Shaping a minibinder against the response regulator Rcp1

The target was Rcp1, a bacterial response regulator. Its binding site spanned helices, strands and loops, and combined aromatic and aliphatic side chains with charged residues and accessible backbone groups.

The target sequence was: MNSRPLRILLADDNTAHAKLVMRIFADHRLTNTVEHVTDGEATLDYLLHRCEFRNAPDYPLPDAVLLDLNLPKIDGLNVLKSIRETDRLRRLPVIILSTSNATTDVTRAYELGANSYLVKPTDFEQFSQMINDLGDFWLHWNRSPWATP

The starting design, a helical minibinder of 73 residues, was: DDDEFELSKEEAKEIARVAYKYGEKYGDDSFEEQTGVFTGLVSYKYEKNKEIRKLLAKRLRNALKTLKERLKQ

This is the structural model for those sequences.
Amino acid sequence: MNSRPLRILLADDNTAHAKLVMRIFADHRLTNTVEHVTDGEATLDYLLHRCEFRNAPDYPLPDAVLLDLNLPKIDGLNVLKSIRETDRLRRLPVIILSTSNATTDVTRAYELGANSYLVKPTDFEQFSQMINDLGDFWLHWNRSPWATP
Amino acid sequence: DDDEFELSKEEAKEIARVAYKYGEKYGDDSFEEQTGVFTGLVSYKYEKNKEIRKLLAKRLRNALKTLKERLKQ
């Protein structure tokens, strides 16, 4: 029973990666809304209802954030830190989706409170399949949170 | 010195099963935990770097322990 559509905020300035993520979510099994922002300042403005996102009813808080680390203006680790320092956002799931496979980046993201860290596969087919697996989970999470392989 | 730190398919199924039981008990309140477990399992499925796989496996095992403890309460 999926009682409500999920909302995902995608923070990524790579246009090709963002289009792929949004297309897979839209085409394969999701009726959820994906909102897209392209820098760290816009990410925080959305979540805090500031500037162009000031009218809160038009920009409901997402259920989860997919967050790239390499964002203009405010980088993703500092965005994550700001999210975790904000009381009403403390439990918001933040999933890092980044090209960086450096263990220091992974460790730092988890120290700052990331829920998961996904390294974007360099193979586009595997990247697509990974995003498809995410979409499958969020489409069915409330009925059967993928208990079977 | 071998792949003993790797998650077996059996371990991954157990982690998913416990997350499912946690979802049955707590409903919508379990979304953060289930999202973390599922996205962690997806990350592990596609991750090729051994050091990162080791870190992910450790975190998934810790999540399993935490969820089991909460289910006892």

The binder's second helix ran from target Arg91, Pro93 and Trp138, past the strand carrying target Ser116, to target Met130 and Asp133. Its third helix lay against target Val106 and Tyr110. Nothing was measured in a laboratory: all structures and mutation effects were computed. Each candidate was compared with the working design, the best so far, and its mutations were carried forward only if it ranked better.

The first candidate changed binder Phe31 to Val and Ile52 to Ser, and it ranked worse. In the second helix, Phe31 had nestled among target Leu6, Asp63, Pro93, Trp138 and Trp141, of which valine reached only Leu6 and Trp141. In the third, serine merely grazed target Asn101 and Val106, where isoleucine had packed. Both smaller side chains gave up contact, so either could have been responsible.

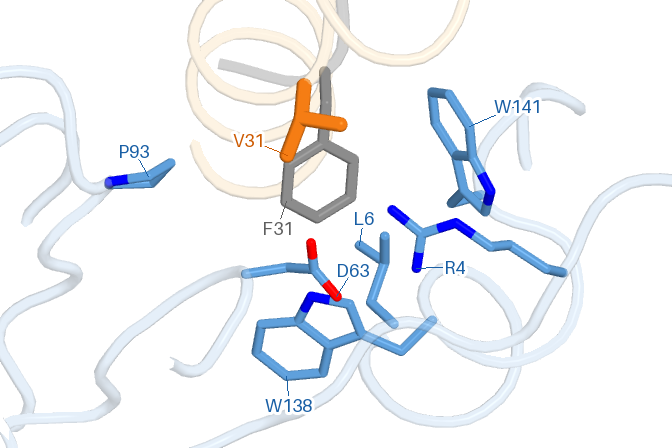
Binder Phe31 to Val, with the old side chain in gray, the new one in orange, and target residues including Leu6, Trp138 and Trp141 in blue. Dashes in these pictures mark polar contacts in a single prediction; the text follows the consensus of the predictions, so the two can differ.

Mutating Ser43 to Ala and Asn49 to Lys was predicted to be beneficial. Alanine, in the second helix, lost serine's hydrogen bond to the backbone of target Tyr117. In the following loop, where asparagine had only brushed target Asn101, lysine lay against that residue and hydrogen-bonded to its backbone and to target Thr103. The longer reach may have helped, although neither mutation was tested alone. Both entered the working design.

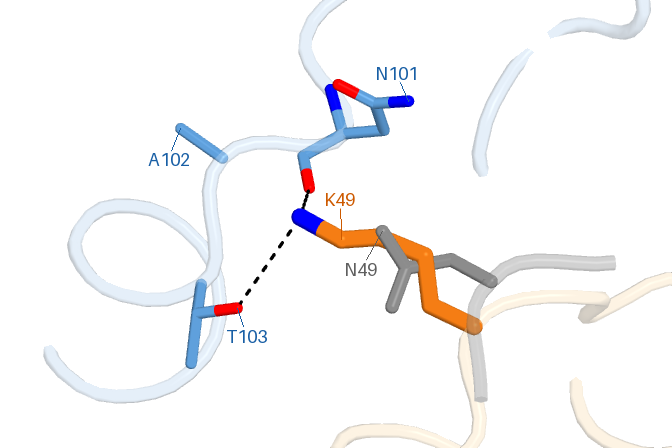
Binder Asn49 to Lys, beside target Asn101, Ala102 and Thr103.

A candidate combining Tyr46 to Asn, Glu51 to Arg and Leu55 to Gly ranked far worse. Tyr46, at the end of the second helix, had packed against and hydrogen-bonded with target Gln129, Met130 and Asp133, whereas asparagine retained only packing with Met130. In the third helix, arginine lost the hydrogen bond to target Thr103, and glycine lost contact with target Tyr110. The binder also shifted, plausibly because both helices had lost support.

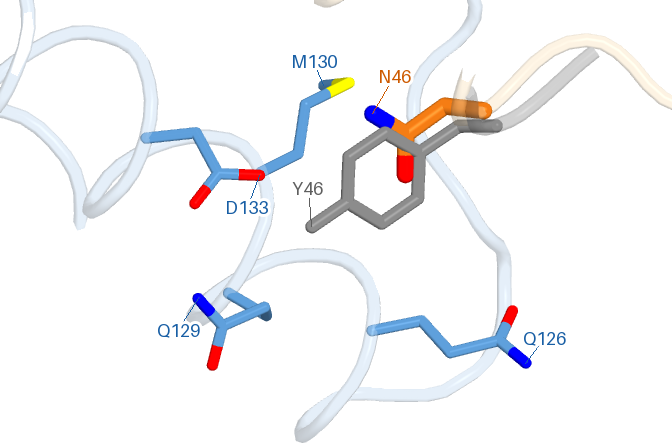
Binder Tyr46 to Asn, near target Gln129, Met130 and Asp133.

With Gln34 to Val and Leu55 to Ile, the next candidate ranked better and became the working design. Glutamine had touched target Trp141, and valine added target Phe137. Isoleucine kept leucine's contact with target Tyr110 and added target Val106. Each branched, nonpolar side chain thus bridged neighboring hydrophobic residues, a likely source of the joint gain.

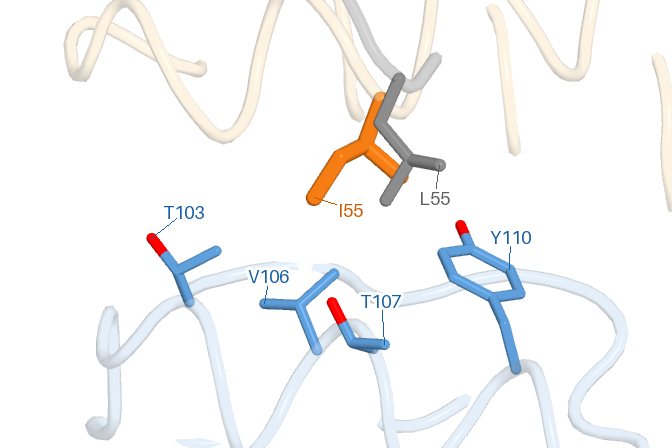
Binder Leu55 to Ile, with target Thr103, Val106, Thr107 and Tyr110.

Together, Tyr20 to Glu, Tyr46 to Glu and Ile55 to Val were predicted to be strongly deleterious. The binder could not be placed reliably, so its new contacts were unknown. Tyr20, in the first helix, had only skimmed target Trp146, while the other two residues had been well engaged. Replacing the ring at binder position 46 with a negative charge near target Asp133 was a plausible but unproven cause.

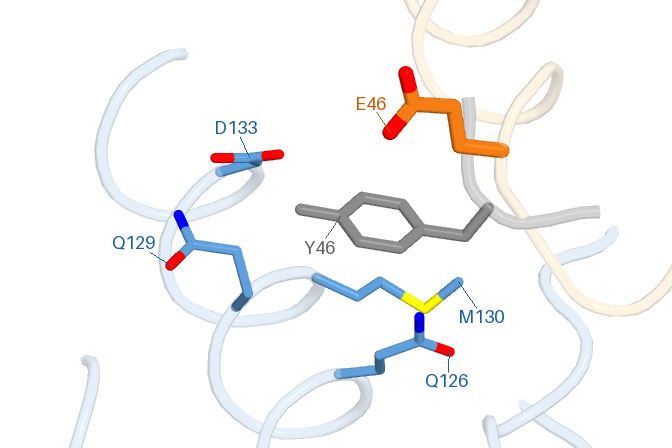
Binder Tyr46 to Glu, overlaid on the working design's pose near target Gln129, Met130 and Asp133.

The candidate carrying Phe31 to Met and Gly36 to Arg ranked worse. Of the phenyl ring's partners, methionine kept only target Trp141. Arginine preserved glycine's backbone hydrogen bond to target Ser116 and leaned against target Asn115, but binder Glu32 lost its contacts with target Pro93 and Asn115. A flexible chain may have filled the ring's place poorly, or the bulky arginine may have crowded its neighbors.

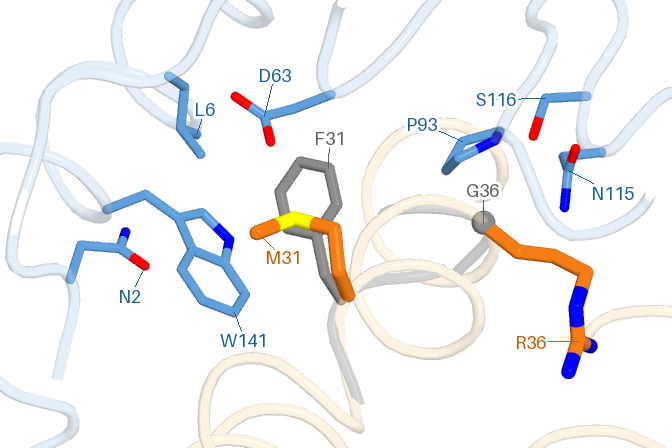
Binder Phe31 to Met and Gly36 to Arg, among target Pro93, Asn115, Ser116 and Trp141.

Changing Asp28 to Glu, Thr35 to Val and Val42 to Ile, all in the second helix, was predicted to be neutral. Binder residue 28 stayed at the fringe of the interface. Valine, similar in shape to threonine, kept target Phe137 and Trp138 and added Pro93, while isoleucine met target Asp133 and Leu134 as before. These conservative exchanges apparently preserved the fit.

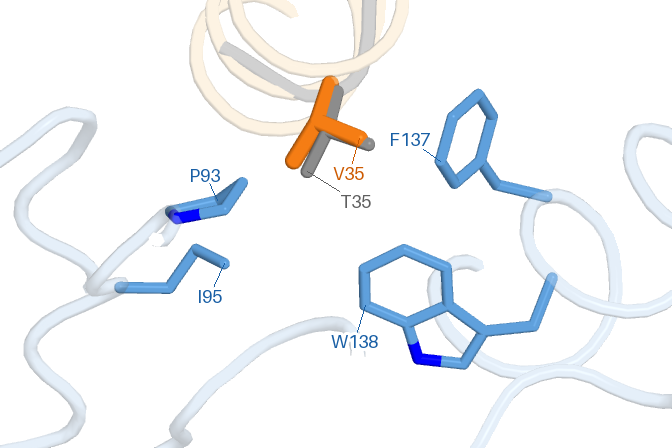
Binder Thr35 to Val, with target Pro93, Ile95, Phe137 and Trp138.

Phe38 to Gly paired with Tyr46 to Arg ranked far worse. Glycine left little of the contact between binder Phe38 and target Phe137, and it generally destabilizes helices. Arginine might have been expected to pair with target Asp133, yet it touched only target Met130 and reproduced none of tyrosine's hydrogen bonds. The cost could not be divided between the two missing rings.

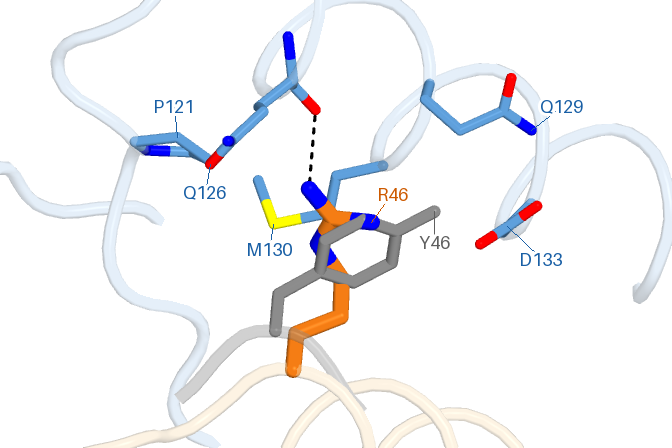
Binder Tyr46 to Arg, near target Gln126, Gln129, Met130 and Asp133.

Mutating Glu24 to Tyr and Phe38 to Met left the ranking about the same. In the first helix, tyrosine touched target Trp146 more lightly than glutamate had. Methionine maintained the packing against target Phe137, suggesting that binder position 38 could manage with a sizable nonpolar side chain that lacked a ring.

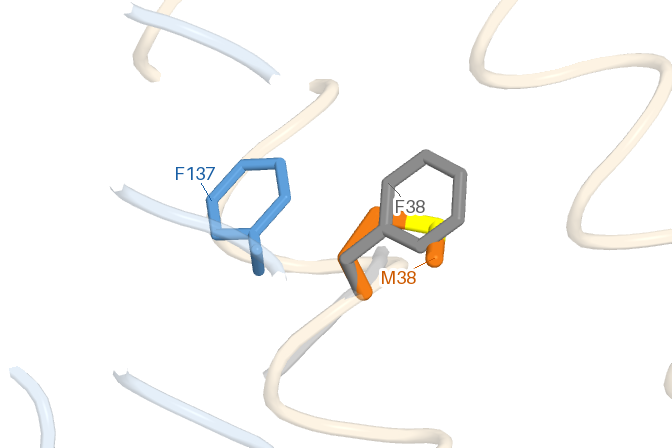
Binder Phe38 to Met, beside target Phe137.

The combination of Glu24 to Leu, Lys25 to Leu and Glu32 to Asn was predicted to be neutral. Binder residue 24 still met target Trp146, and residue 25 had no lasting target contact in either form. Asparagine gave up the salt bridge to target Arg91 but hydrogen-bonded to that residue's backbone and to target Asn115, which may have compensated.

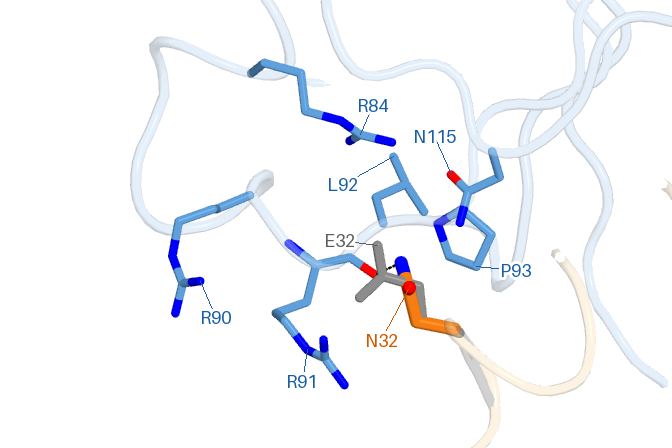
Binder Glu32 to Asn, with target Arg91, Pro93 and Asn115.

A candidate with Asp29 to Glu and Glu32 to Tyr ranked about level with the working design. Binder residue 29 bonded to target Arg91 through its backbone, an interaction that survived the longer side chain. Tyrosine lost the salt bridge but spread across target Arg91, Leu92, Pro93 and Asn115, apparently trading charge pairing for packing.

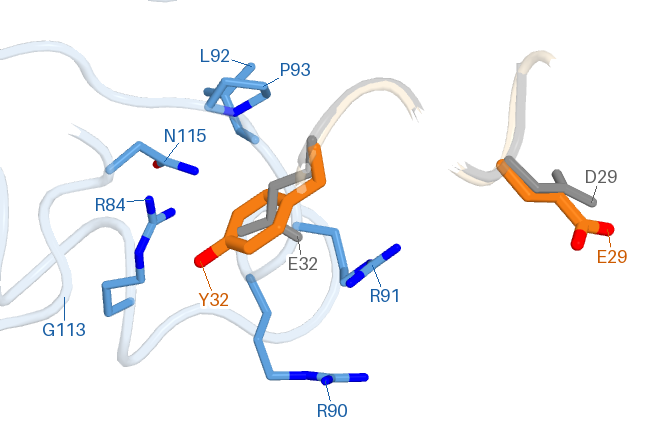
Binder Glu32 to Tyr and Asp29 to Glu, near target Arg91, Leu92, Pro93 and Asn115.

Tyr20 to Met, Phe31 to Tyr and Ile52 to Val were jointly predicted to be beneficial, and all were carried forward. Tyrosine kept the ring against target Asp63, Pro93, Trp138 and Trp141, lost Leu6, and added hydrogen bonds to the Asp63 backbone and to Trp138. Binder residues 20 and 52 kept their partners, while binder Glu47 gained contact with target Val119, and binder Ile55 with target Thr103. A hydroxyl finding polar partners beside a hydrophobic patch was an attractive explanation, though its effect was not isolated.

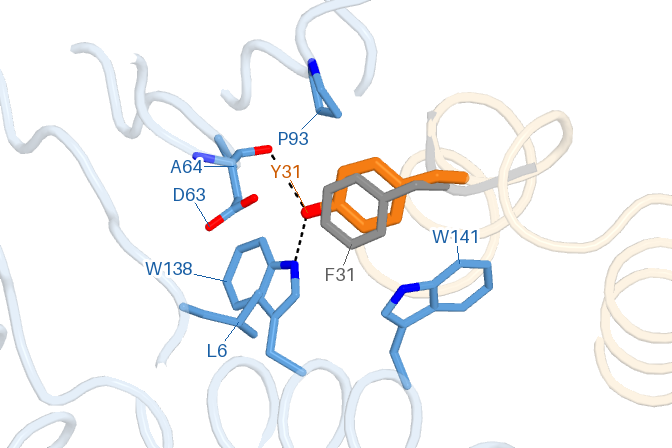
Binder Phe31 to Tyr, among target Asp63, Pro93, Trp138 and Trp141.

On this new working design, Thr35 to Val with Val42 to Ile was predicted to be neutral. Valine held target Pro93 and Phe137, although both it and binder Tyr31 lost packing with target Trp138. Isoleucine again matched the contacts of binder Val42. Extra hydrophobicity at these positions seemed to add nothing.

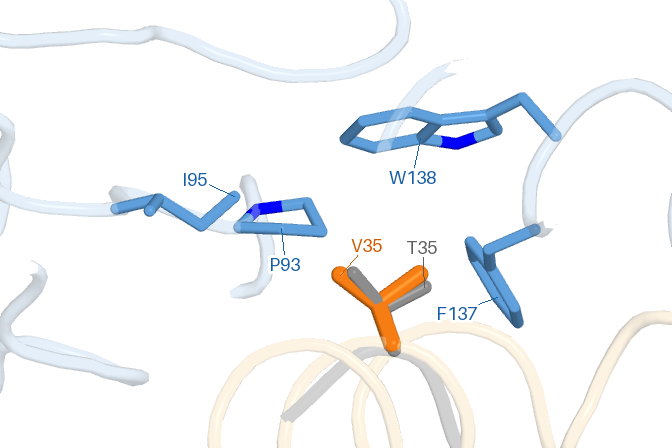
Binder Thr35 to Val, beside target Pro93, Ile95, Phe137 and Trp138.

Combining Glu32 to Pro with Thr35 to Val made no appreciable difference to the ranking. Proline lost the salt bridge but still touched target Arg91 and made a backbone hydrogen bond with target Asn115. Valine exchanged target Trp138 for Ile95, and binder Gly36 and Gly40 lost their hydrogen bonds to target Ser116. The contacts did not explain why these losses were tolerated.

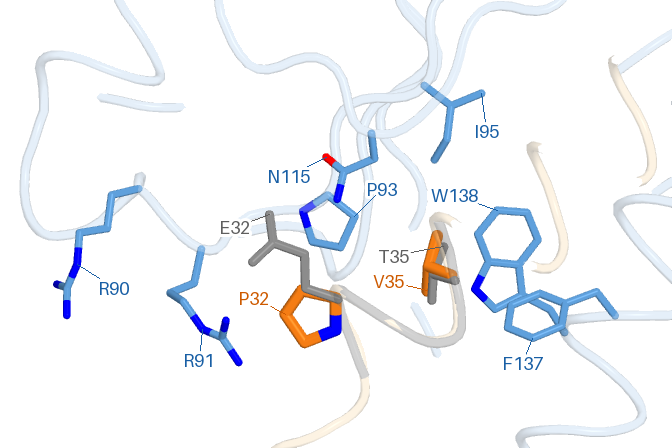
Binder Glu32 to Pro and Thr35 to Val, with target Arg91, Pro93, Ile95, Asn115 and Phe137.

The candidate bearing Asp28 to Glu, Glu33 to Arg and Ala43 to Asn ranked far worse. Binder residue 28 remained peripheral. Reversing the charge at position 33 removed a salt bridge to target Arg91 and may have introduced repulsion. Asparagine kept alanine's contact with target Leu118 and bonded to the backbone of target Tyr117, but contacts elsewhere with target Val119, Asn101 and Tyr110 were lost, perhaps because the larger side chain held the surfaces apart.

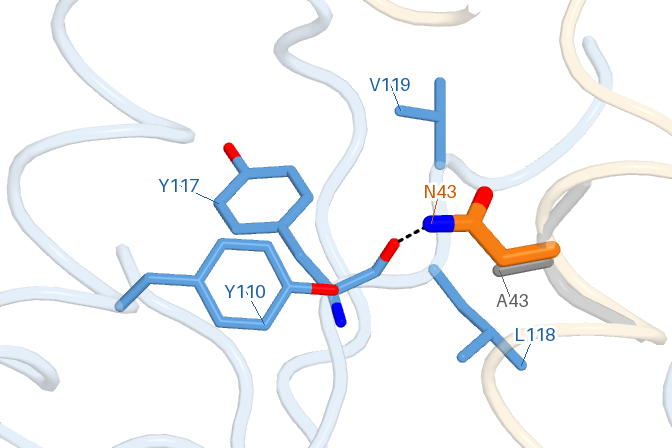
Binder Ala43 to Asn, near target Tyr110, Tyr117, Leu118 and Val119.

Asp28 to Glu together with Val42 to Ile was predicted to be neutral. Glutamate rested against target Ala147, which aspartate had only brushed, and isoleucine kept target Asp133 and Leu134. This suggested that the preceding candidate's large drop came from the mutation at binder position 33, position 43 or both.

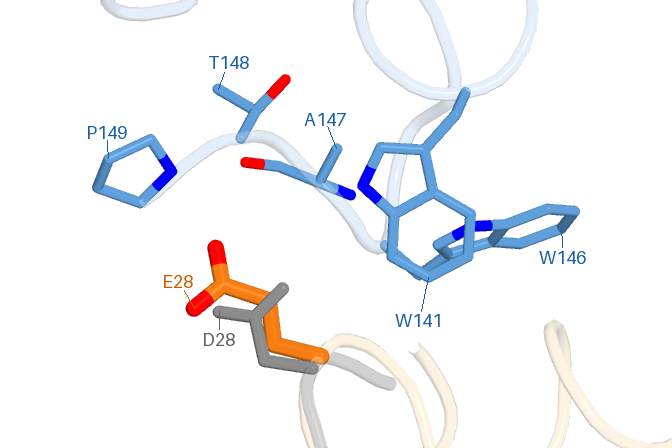
Binder Asp28 to Glu, with target Trp141, Trp146, Ala147 and Thr148.

The best design overall came from the twelfth candidate and carried Tyr20 to Met, Phe31 to Tyr, Gln34 to Val, Ser43 to Ala, Asn49 to Lys, Ile52 to Val and Leu55 to Ile. It ranked far better than the starting design, and its interface was predicted with confidence.

Its sequence was: DDDEFELSKEEAKEIARVAMKYGEKYGDDSYEEVTGVFTGLVAYKYEKKKEVRKILAKRLRNALKTLKERLKQ

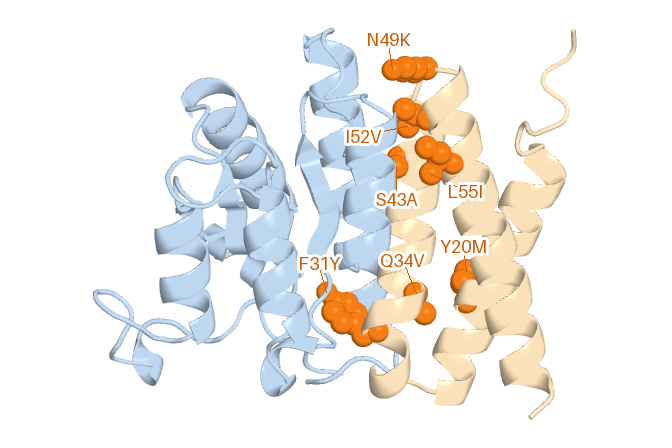
The whole final complex, with the target in pale blue, the binder in pale orange and the side chains that differ from the start as orange spheres.

Against this target, the predictions favored a second helix anchored by aromatic residues able to form hydrogen bonds: binder Tyr31 beside target Asp63, Pro93, Trp138 and Trp141, and binder Tyr46 beside target Gln129, Met130 and Asp133. Between them, they favored nonpolar side chains at binder positions 34 and 38 against target Phe137, a small residue at 43, and glutamate at 33 facing target Arg91. Beyond that helix, they favored binder Lys49 reaching target Asn101, and branched hydrophobic residues at 52 and 55 covering target Val106 and Tyr110. Binder positions 24 and 32 accepted varied chemistry, and 28, 29, 35 and 42 accepted conservative changes. Because mutations came in groups, the warnings remained inferences, but the predictions argued against removing the ring at 31 or 46, placing glycine at 38 or 55 or serine at 52, adding bulk at 36 or 43, and reversing the charge at 33.